Target, a DUF493 domain-containing protein from an unclassified Helicobacter: MNDEKKIEYPCVWEYKIFTSDKDYVLKEIANLSSEIKILSSDRQSKNGKYTVIDTSLHVENEEERNSMFTKLRSLKEVHLVI

Starting nanobody: DVQLVESGGGLVQPGGSLRLSCAASGRSFSLSDYGWFRQAPGKEREFVVAINWNGRTLDAVSLEGRFTISRDNAKNTVYLQINSLRPEDTAVYYCASMGLYGFGSSNIGDNFQYWGQGTLVTVSS

Predicted complex (target, then binder):
């Protein structure tokens, strides 16, 4: 098992979102949370097929971190969240 | 826990096609994201393609669309269709699952928690 050894809360957690429709996903992220910060939305895969949106969120505990992970991966046009 | 068992590997000729299967057991198959990775002799394991819980896919750019992932939630099975096989596709192919959460790593493979034992695909002239 490749696990995180220790994460101390509260912390600022980063999510990487792979999408083929950046503008749609950015709009949906804004609807999900006024607290998520967009660190980068210009990074593309080598062939330009996917955009990687880098985000951050202040989380108080593991439950908040995992809840936002679930919401992000459920968005339409999101292909992977890591 | 999730257990993953790959099958369908074998010896094929260049230009041929092969379908690999990955039988998943354990809870939450329909809620999980899955991926295929491969490791050629003497090389590091590399990402091939992923499919999320709602069926969207992410593929490695170098594969030119020759690799198609799919899932069948009723059968708890993930598939990899490999077309136009080339000798450079010779590798052990691994099925992997992210479970319910990513680990925040920029290396895609480090976010996958569960791994199968692999199935060997050999492409010879």
């Amino acid at each position: 098992m490749n696990d995180e050894k220790k994460i101390e809360y509260p912390c600022v957690w980063e999510y990487k979102i792979f999408t083929s429709d950046k503008d749609y996903v950015l709009k949906e992220i804004a609807n999900l949370s006024s607290e998520i910060k967009i660190l980068s939305s210009d990074r593309q895969s080598k062939n330009g097929k996917y955009t990687v949106i880098d985000t951050s969120l202040h989380v108080e505990n593991e439950e908040e971190r995992n809840s936002m992970f679930t919401k992000l991966r459920s968005l339409k046009e999101v292909h992977l969240v890591i | 826990d999730v257990q993953l068992v790959e099958s369908g590997g074998g010896l094929v000729q260049p230009g041929g096609s092969l379908r690999l299967s990955c039988a998943a057991s354990g809870r939450s198959f329909s809620l999980s994201d899955y991926g295929w990775f491969r490791q050629a002799p003497g090389k590091e394991r590399e990402f091939v393609v992923a499919i999320n819980w709602n069926g969207r896919t992410l593929d490695a750019v170098s594969l030119e669309g020759r690799f198609t992932i799919s899932r069948d939630n009723a059968k708890n099975t993930v598939y990899l269709q490999i077309n136009s096989l080339r000798p450079e596709d010779t590798a052990v192919y691994y099925c992997a699952s992210m479970g319910l959460y990513g680990f925040g790593s920029s290396n895609i493979g480090d976010n996958f928690q569960y791994w199968g034992q692999g199935t060997l695909v050999t492409v010879s002239s």

The site combines a target helix bearing N66, F69, R73 and S74, a strand surface including K16, F18 and H79 to I82, and loops around Y50 and E77. Numbering runs sequentially along each chain rather than by an antibody scheme, and residues belong to the nanobody unless assigned to the target. All structures and outcomes here come from computation, with no experimental test. Each variant is compared with the parent sequence, the best design up to that point.

Problem: L58 in CDR2 rests against target F18, Y50 and L80. What does L58F do?

Solution: The variant scores level with the parent sequence, so L58 stays. Phenylalanine meets the same residues, suggesting that either hydrophobic side chain serves this patch.

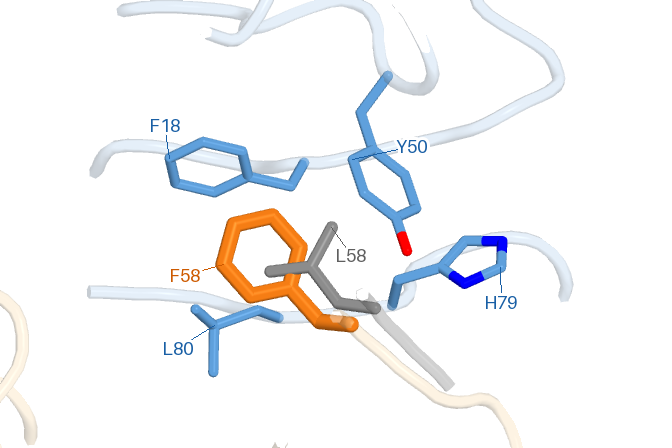
L58F beside target F18, Y50, H79 and L80, with the old side chain gray, the new one orange and the target blue. Only one of the repeated predictions is pictured each time, with dashes for its possible hydrogen bonds; the discussion ignores those that don't recur across predictions.

Problem: F112 in CDR3 has no persistent contact with the target. How does F112Q fare?

Solution: It scores far below the parent sequence and is dropped. The model finds no reliable binding pose. Target contacts cannot explain this; the phenylalanine may support the shape of CDR3.

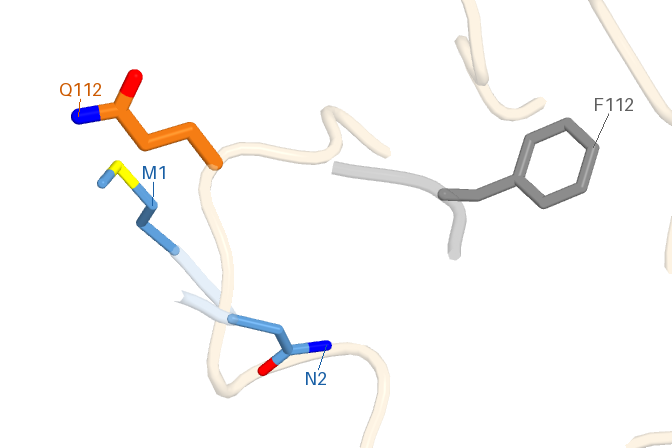
F112Q, overlaid on the parent's pose, near target M1 and N2.

Problem: D33 in CDR1 forms a salt bridge with target R73. What follows from D33W?

Solution: The calculation strongly disfavors it, and D33 stays. No dependable pose emerges, plausibly because tryptophan removes the charge pairing and adds considerable bulk.

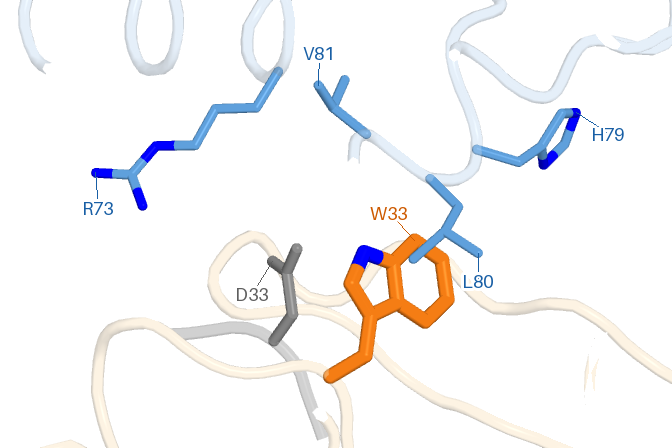
D33W with target R73, H79, L80 and V81.

Problem: N54 in CDR2 only grazes target L75. What is the effect of N54R?

Solution: It is predicted to improve binding and enters the parent sequence. Arginine hydrogen-bonds to the backbone of target S74, though R56 stops packing against target E77. The longer side chain probably reaches a carbonyl that asparagine misses.

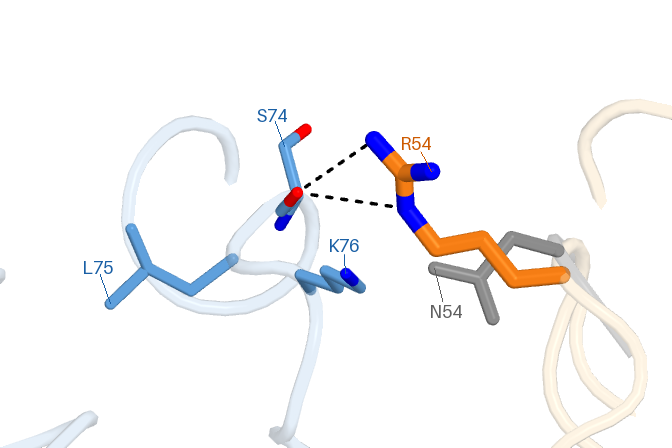
N54R beside target S74, L75 and K76.

Problem: With R54 in place, D33 still pairs with target R73. How does D33Q compare?

Solution: It scores below the parent sequence and is discarded. Glutamine contacts target L80 and hydrogen-bonds to the target's V81 backbone, while the L100 backbone bonds to target R73. These gains apparently cannot replace the salt bridge.

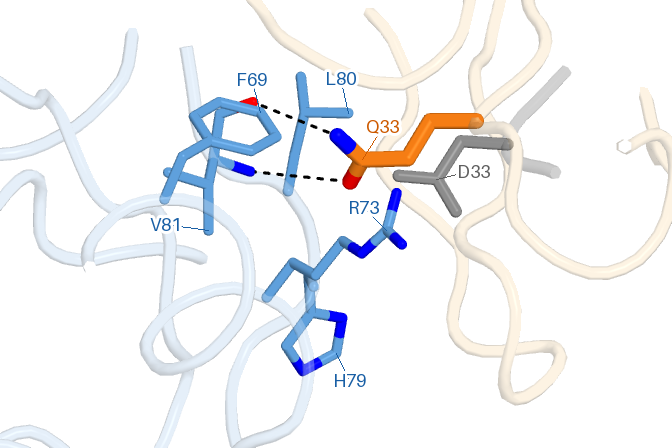
D33Q among target F69, R73, H79, L80 and V81.

Problem: N52 in CDR2 lies against target H79 and hydrogen-bonds to the backbone of target V78 and H79. What happens with N52R?

Solution: The change is predicted to impair binding severely, so N52 remains. The model cannot place the nanobody with confidence. Arginine is probably too long where a compact amide fits the target backbone.

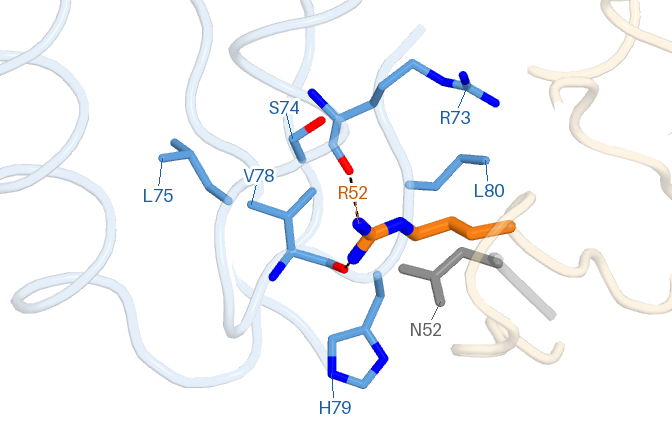
N52R with target R73, S74, L75, V78, H79 and L80.

Problem: R54 bonds to the backbone of target S74. What does R54H do?

Solution: The calculation has no clear preference, and R54 stays. Histidine makes the same bond, suggesting that hydrogen-bond donation matters more here than a full positive charge.

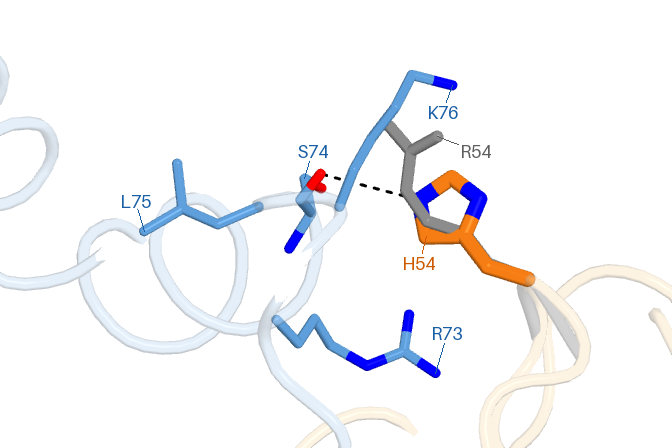
R54H near target R73, S74, L75 and K76.

Problem: What if that same arginine, the partner of target S74, undergoes R54D?

Solution: This variant is disfavored and set aside. Aspartate holds no lasting contact. Despite some new packing elsewhere, R56 loses its salt bridge to target E77 and N52 its bond to target H79. A short carboxylate cannot donate to a carbonyl, which likely contributes.

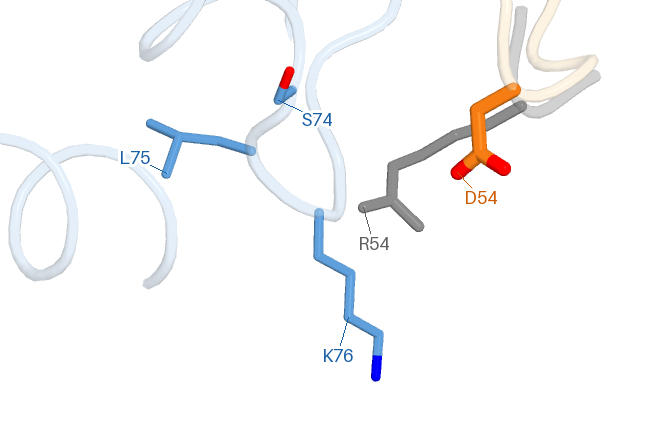
R54D beside target S74, L75 and K76.

Problem: T57 in CDR2 uses its backbone to hydrogen-bond with target Y50 and H79. How does T57Y fare?

Solution: Predicted binding is essentially unchanged, and T57 is retained. The bonds persist, presumably because they depend little on the side chain.

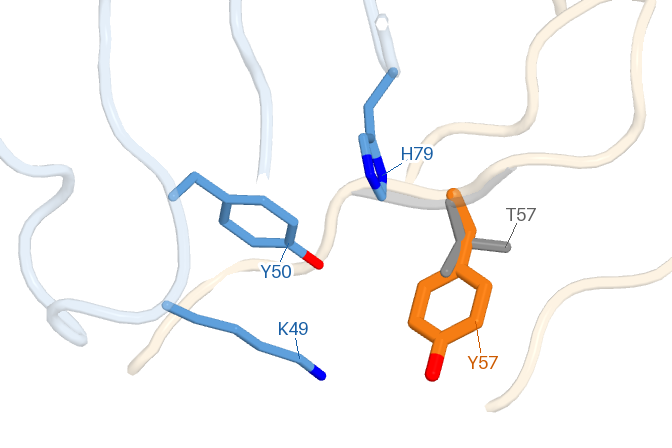
T57Y with target K49, Y50 and H79.

Problem: L58 contacts target F18, Y50 and L80. In CDR3, M98 now only brushes target F69 and L80 to I82, and G102 brushes target R65 and F69. What does L58F+M98R+G102L do?

Solution: The combination scores far below the parent sequence and is dropped. F58 keeps leucine's contacts, R98 and L102 both meet target F69, R98 bonds to the target's V81 backbone, and the L102 backbone bonds to target R65 and N66. N52 loses its packing on target H79. Since L58F alone was neutral, suspicion falls on the CDR3 changes, perhaps the charge placed among hydrophobic residues, but neither is isolated.

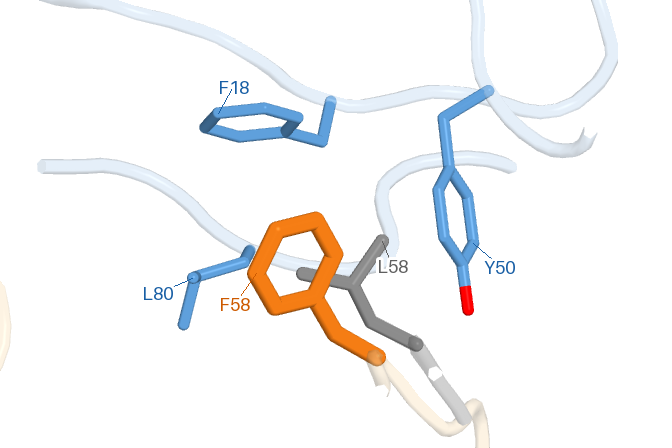
The L58F change of this variant, with target F18, Y50 and L80.

Problem: S106 in CDR3 sits against target K16. What comes of S106Y?

Solution: The two score about equally, so S106 stays. Tyrosine also lies against target K16, and R56 gains a hydrogen bond to target H79. The larger ring seems to add little.

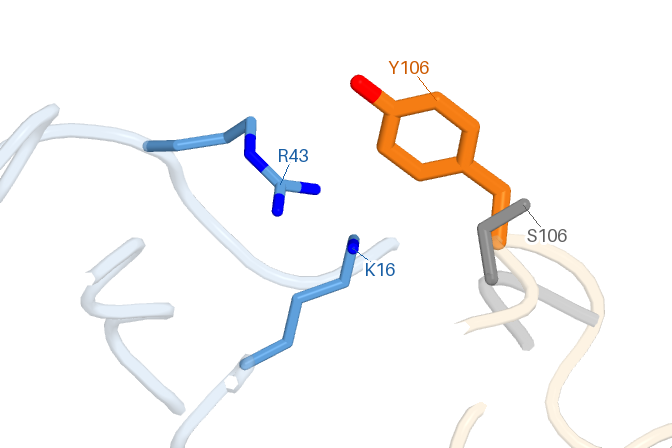
S106Y near target K16 and R43.

Problem: R54 supplies a hydrogen bond to the target's S74 backbone. How does R54V compare?

Solution: It is predicted to impair binding and is not kept. Valine makes no stable contact. Some packing appears elsewhere, but the R56 salt bridge and the D59 backbone bond to target Y50 disappear. The variants at 54 together suggest a need for a donor with enough reach.

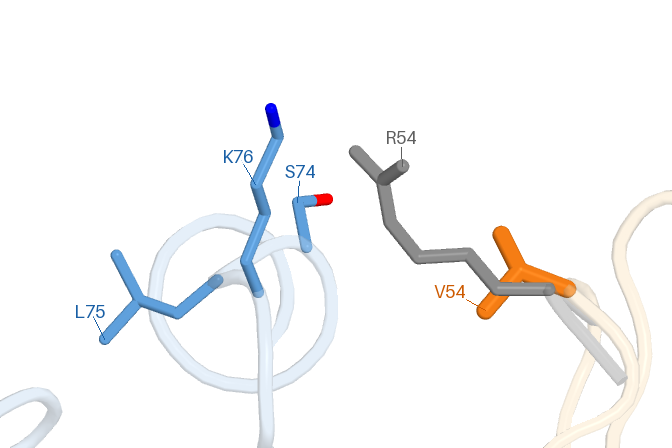
R54V beside target S74, L75 and K76.

Problem: S32 in CDR1 makes only glancing contact with target R73. What does S32E do?

Solution: The variant ties with the parent sequence, which stands. Although I108 gains contact with target F18, glutamate forms no salt bridge with target R73. A nearby opposite charge is apparently not enough.

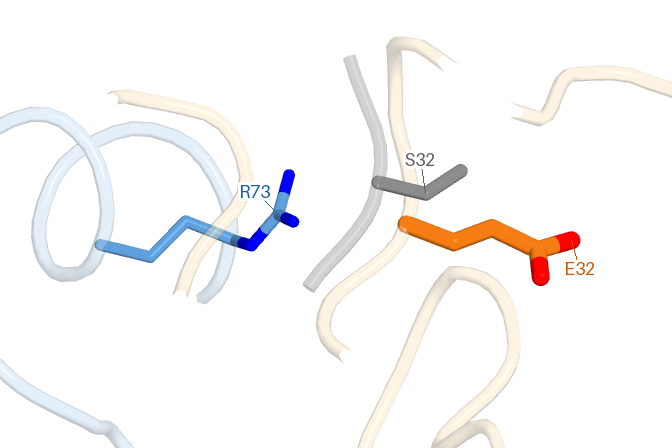
S32E with target R73.

Problem: N111 in CDR3 rests on target I82. What is the effect of N111L?

Solution: It is strongly disfavored by the calculation, and N111 remains. Leucine keeps the contact and I108 settles onto target L80 and I82, but N52 loses packing on target H79 and Y101 on target F69. Asparagine may help hold the loop in position, though the contacts hardly explain so large a drop.

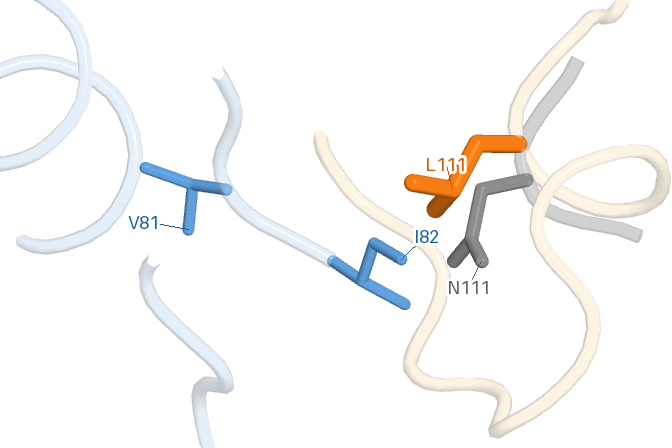
N111L near target V81 and I82.

Problem: I108 in CDR3 lightly touches target F18, L80 and I82. How does I108V fare?

Solution: It scores about the same and is not adopted. Valine skims target L80 and I82, while M98 packs against target F69. Trimming such a loose contact seems to cost little.

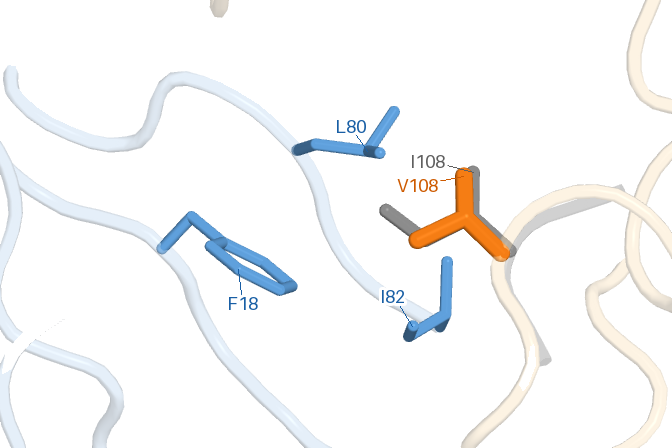
I108V with target F18, L80 and I82.

Problem: R56 in CDR2 salt-bridges target E77, bonds to the target's K76 backbone and lies against target H79. What follows from R56Y?

Solution: Predicted binding holds steady, and R56 stays. Tyrosine rests on target E77 and H79 and bonds to the backbone of that glutamate, which may offset the lost salt bridge.

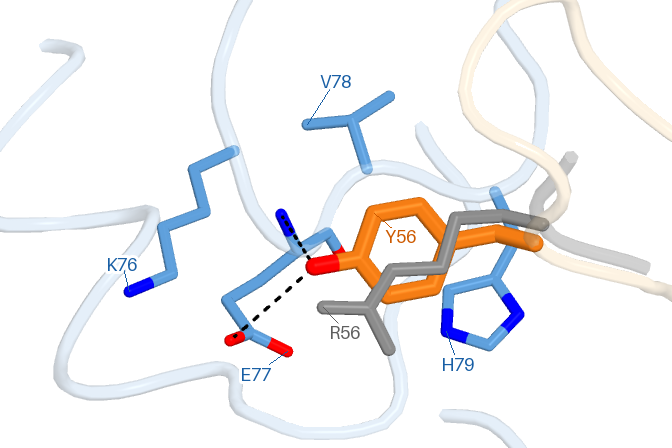
R56Y beside target K76, E77, V78 and H79.

Problem: Y101 in CDR3 lies against target N66 and F69. What does Y101D do?

Solution: The calculation is indifferent, so Y101 is retained. Aspartate keeps contact with target N66 but approaches the like charge of target E62. The G102 backbone now bonds to target R65 and F103 meets target K5, possibly compensating.

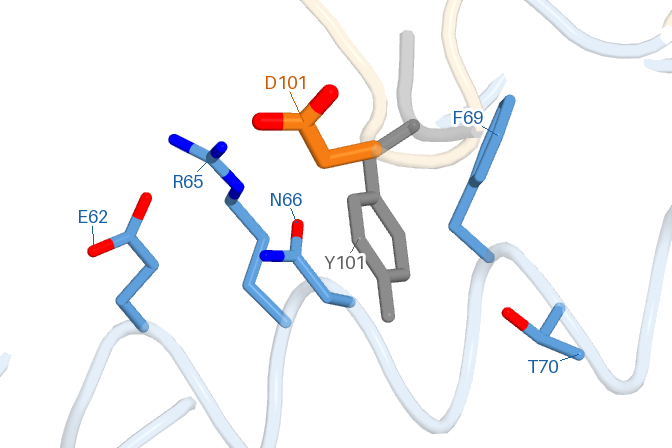
Y101D with target E62, R65, N66, F69 and T70.

Problem: W53 in CDR2 contacts target R73 and S74 and bonds to the backbone of the former. G102 skims target R65 and F69, and F103 skims target W13. How does W53F+G102Y+F103W fare?

Solution: It scores above the parent sequence, and all three changes are carried forward. F53 keeps the packing without the bond. Y102 nestles among target W13, Y15, R65, F69 and I82, hydrogen-bonding to target W13 and, through its backbone, to target R65. W103 lies against target N2 and K5, with backbone bonds to target K5 and R65, while Y101 leaves target N66 and F69. Filling the aromatic-rich pocket is a plausible cause, but no single change can be credited.

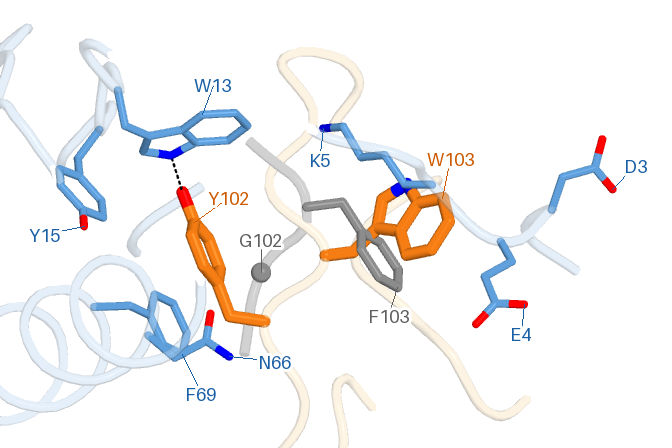
G102Y and F103W with target D3, E4, K5, W13, Y15, N66 and F69.

Problem: G109 in CDR3 has no lasting contact with the target. What happens with G109R?

Solution: The calculation favors it, and it joins the parent sequence. Arginine makes no lasting contact either, though Y101 now rests against target E62. The contacts leave the gain largely unexplained; an effect on loop shape is possible.

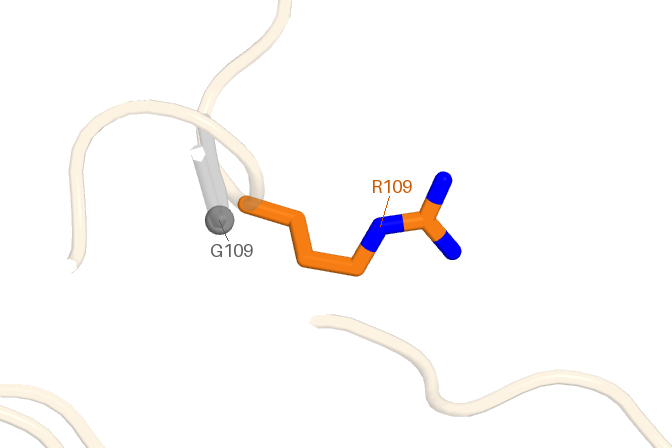
G109R, with no target residue near enough to draw.

The best design overall carries W53F+N54R+G102Y+F103W+G109R. It scores far above the starting nanobody, and its interface is modelled with confidence.

Final sequence: DVQLVESGGGLVQPGGSLRLSCAASGRSFSLSDYGWFRQAPGKEREFVVAINFRGRTLDAVSLEGRFTISRDNAKNTVYLQINSLRPEDTAVYYCASMGLYYWGSSNIRDNFQYWGQGTLVTVSS

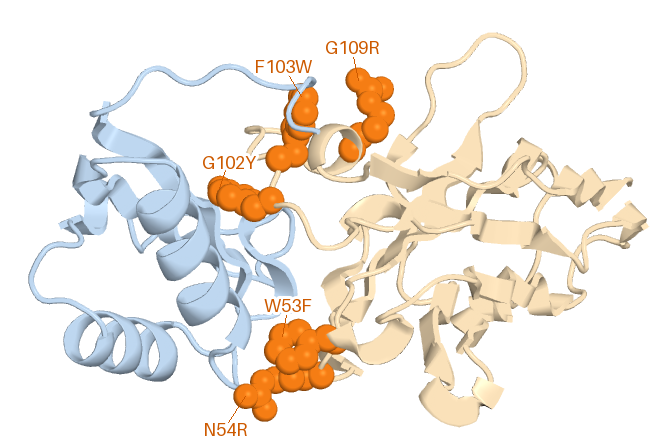
The final complex, with the target pale blue, the nanobody pale orange and the changed side chains as orange spheres.

For this target, the predictions favor aspartate at 33 opposite target R73, compact asparagine at 52 against the target's V78 and H79 backbone, and a donor such as arginine or histidine at 54 that reaches target S74. Leucine or phenylalanine at 58 covers target F18, Y50 and L80, beside the backbone bonds of 57 and the salt bridge from D59 to target K49. In CDR3, they favor Y102 in the pocket around target W13, Y15 and F69 and W103 against target K5, as a set with F53, along with arginine at 109.

Positions 32, 56, 57, 101, 106 and 108 tolerate the substitutions tried. The predictions argue against losing the charge at 33, placing arginine at 52, using aspartate or valine at 54, and combining R98 with L102. They also favor leaving N111 and F112 alone, since a residue with little or no target contact can still matter greatly.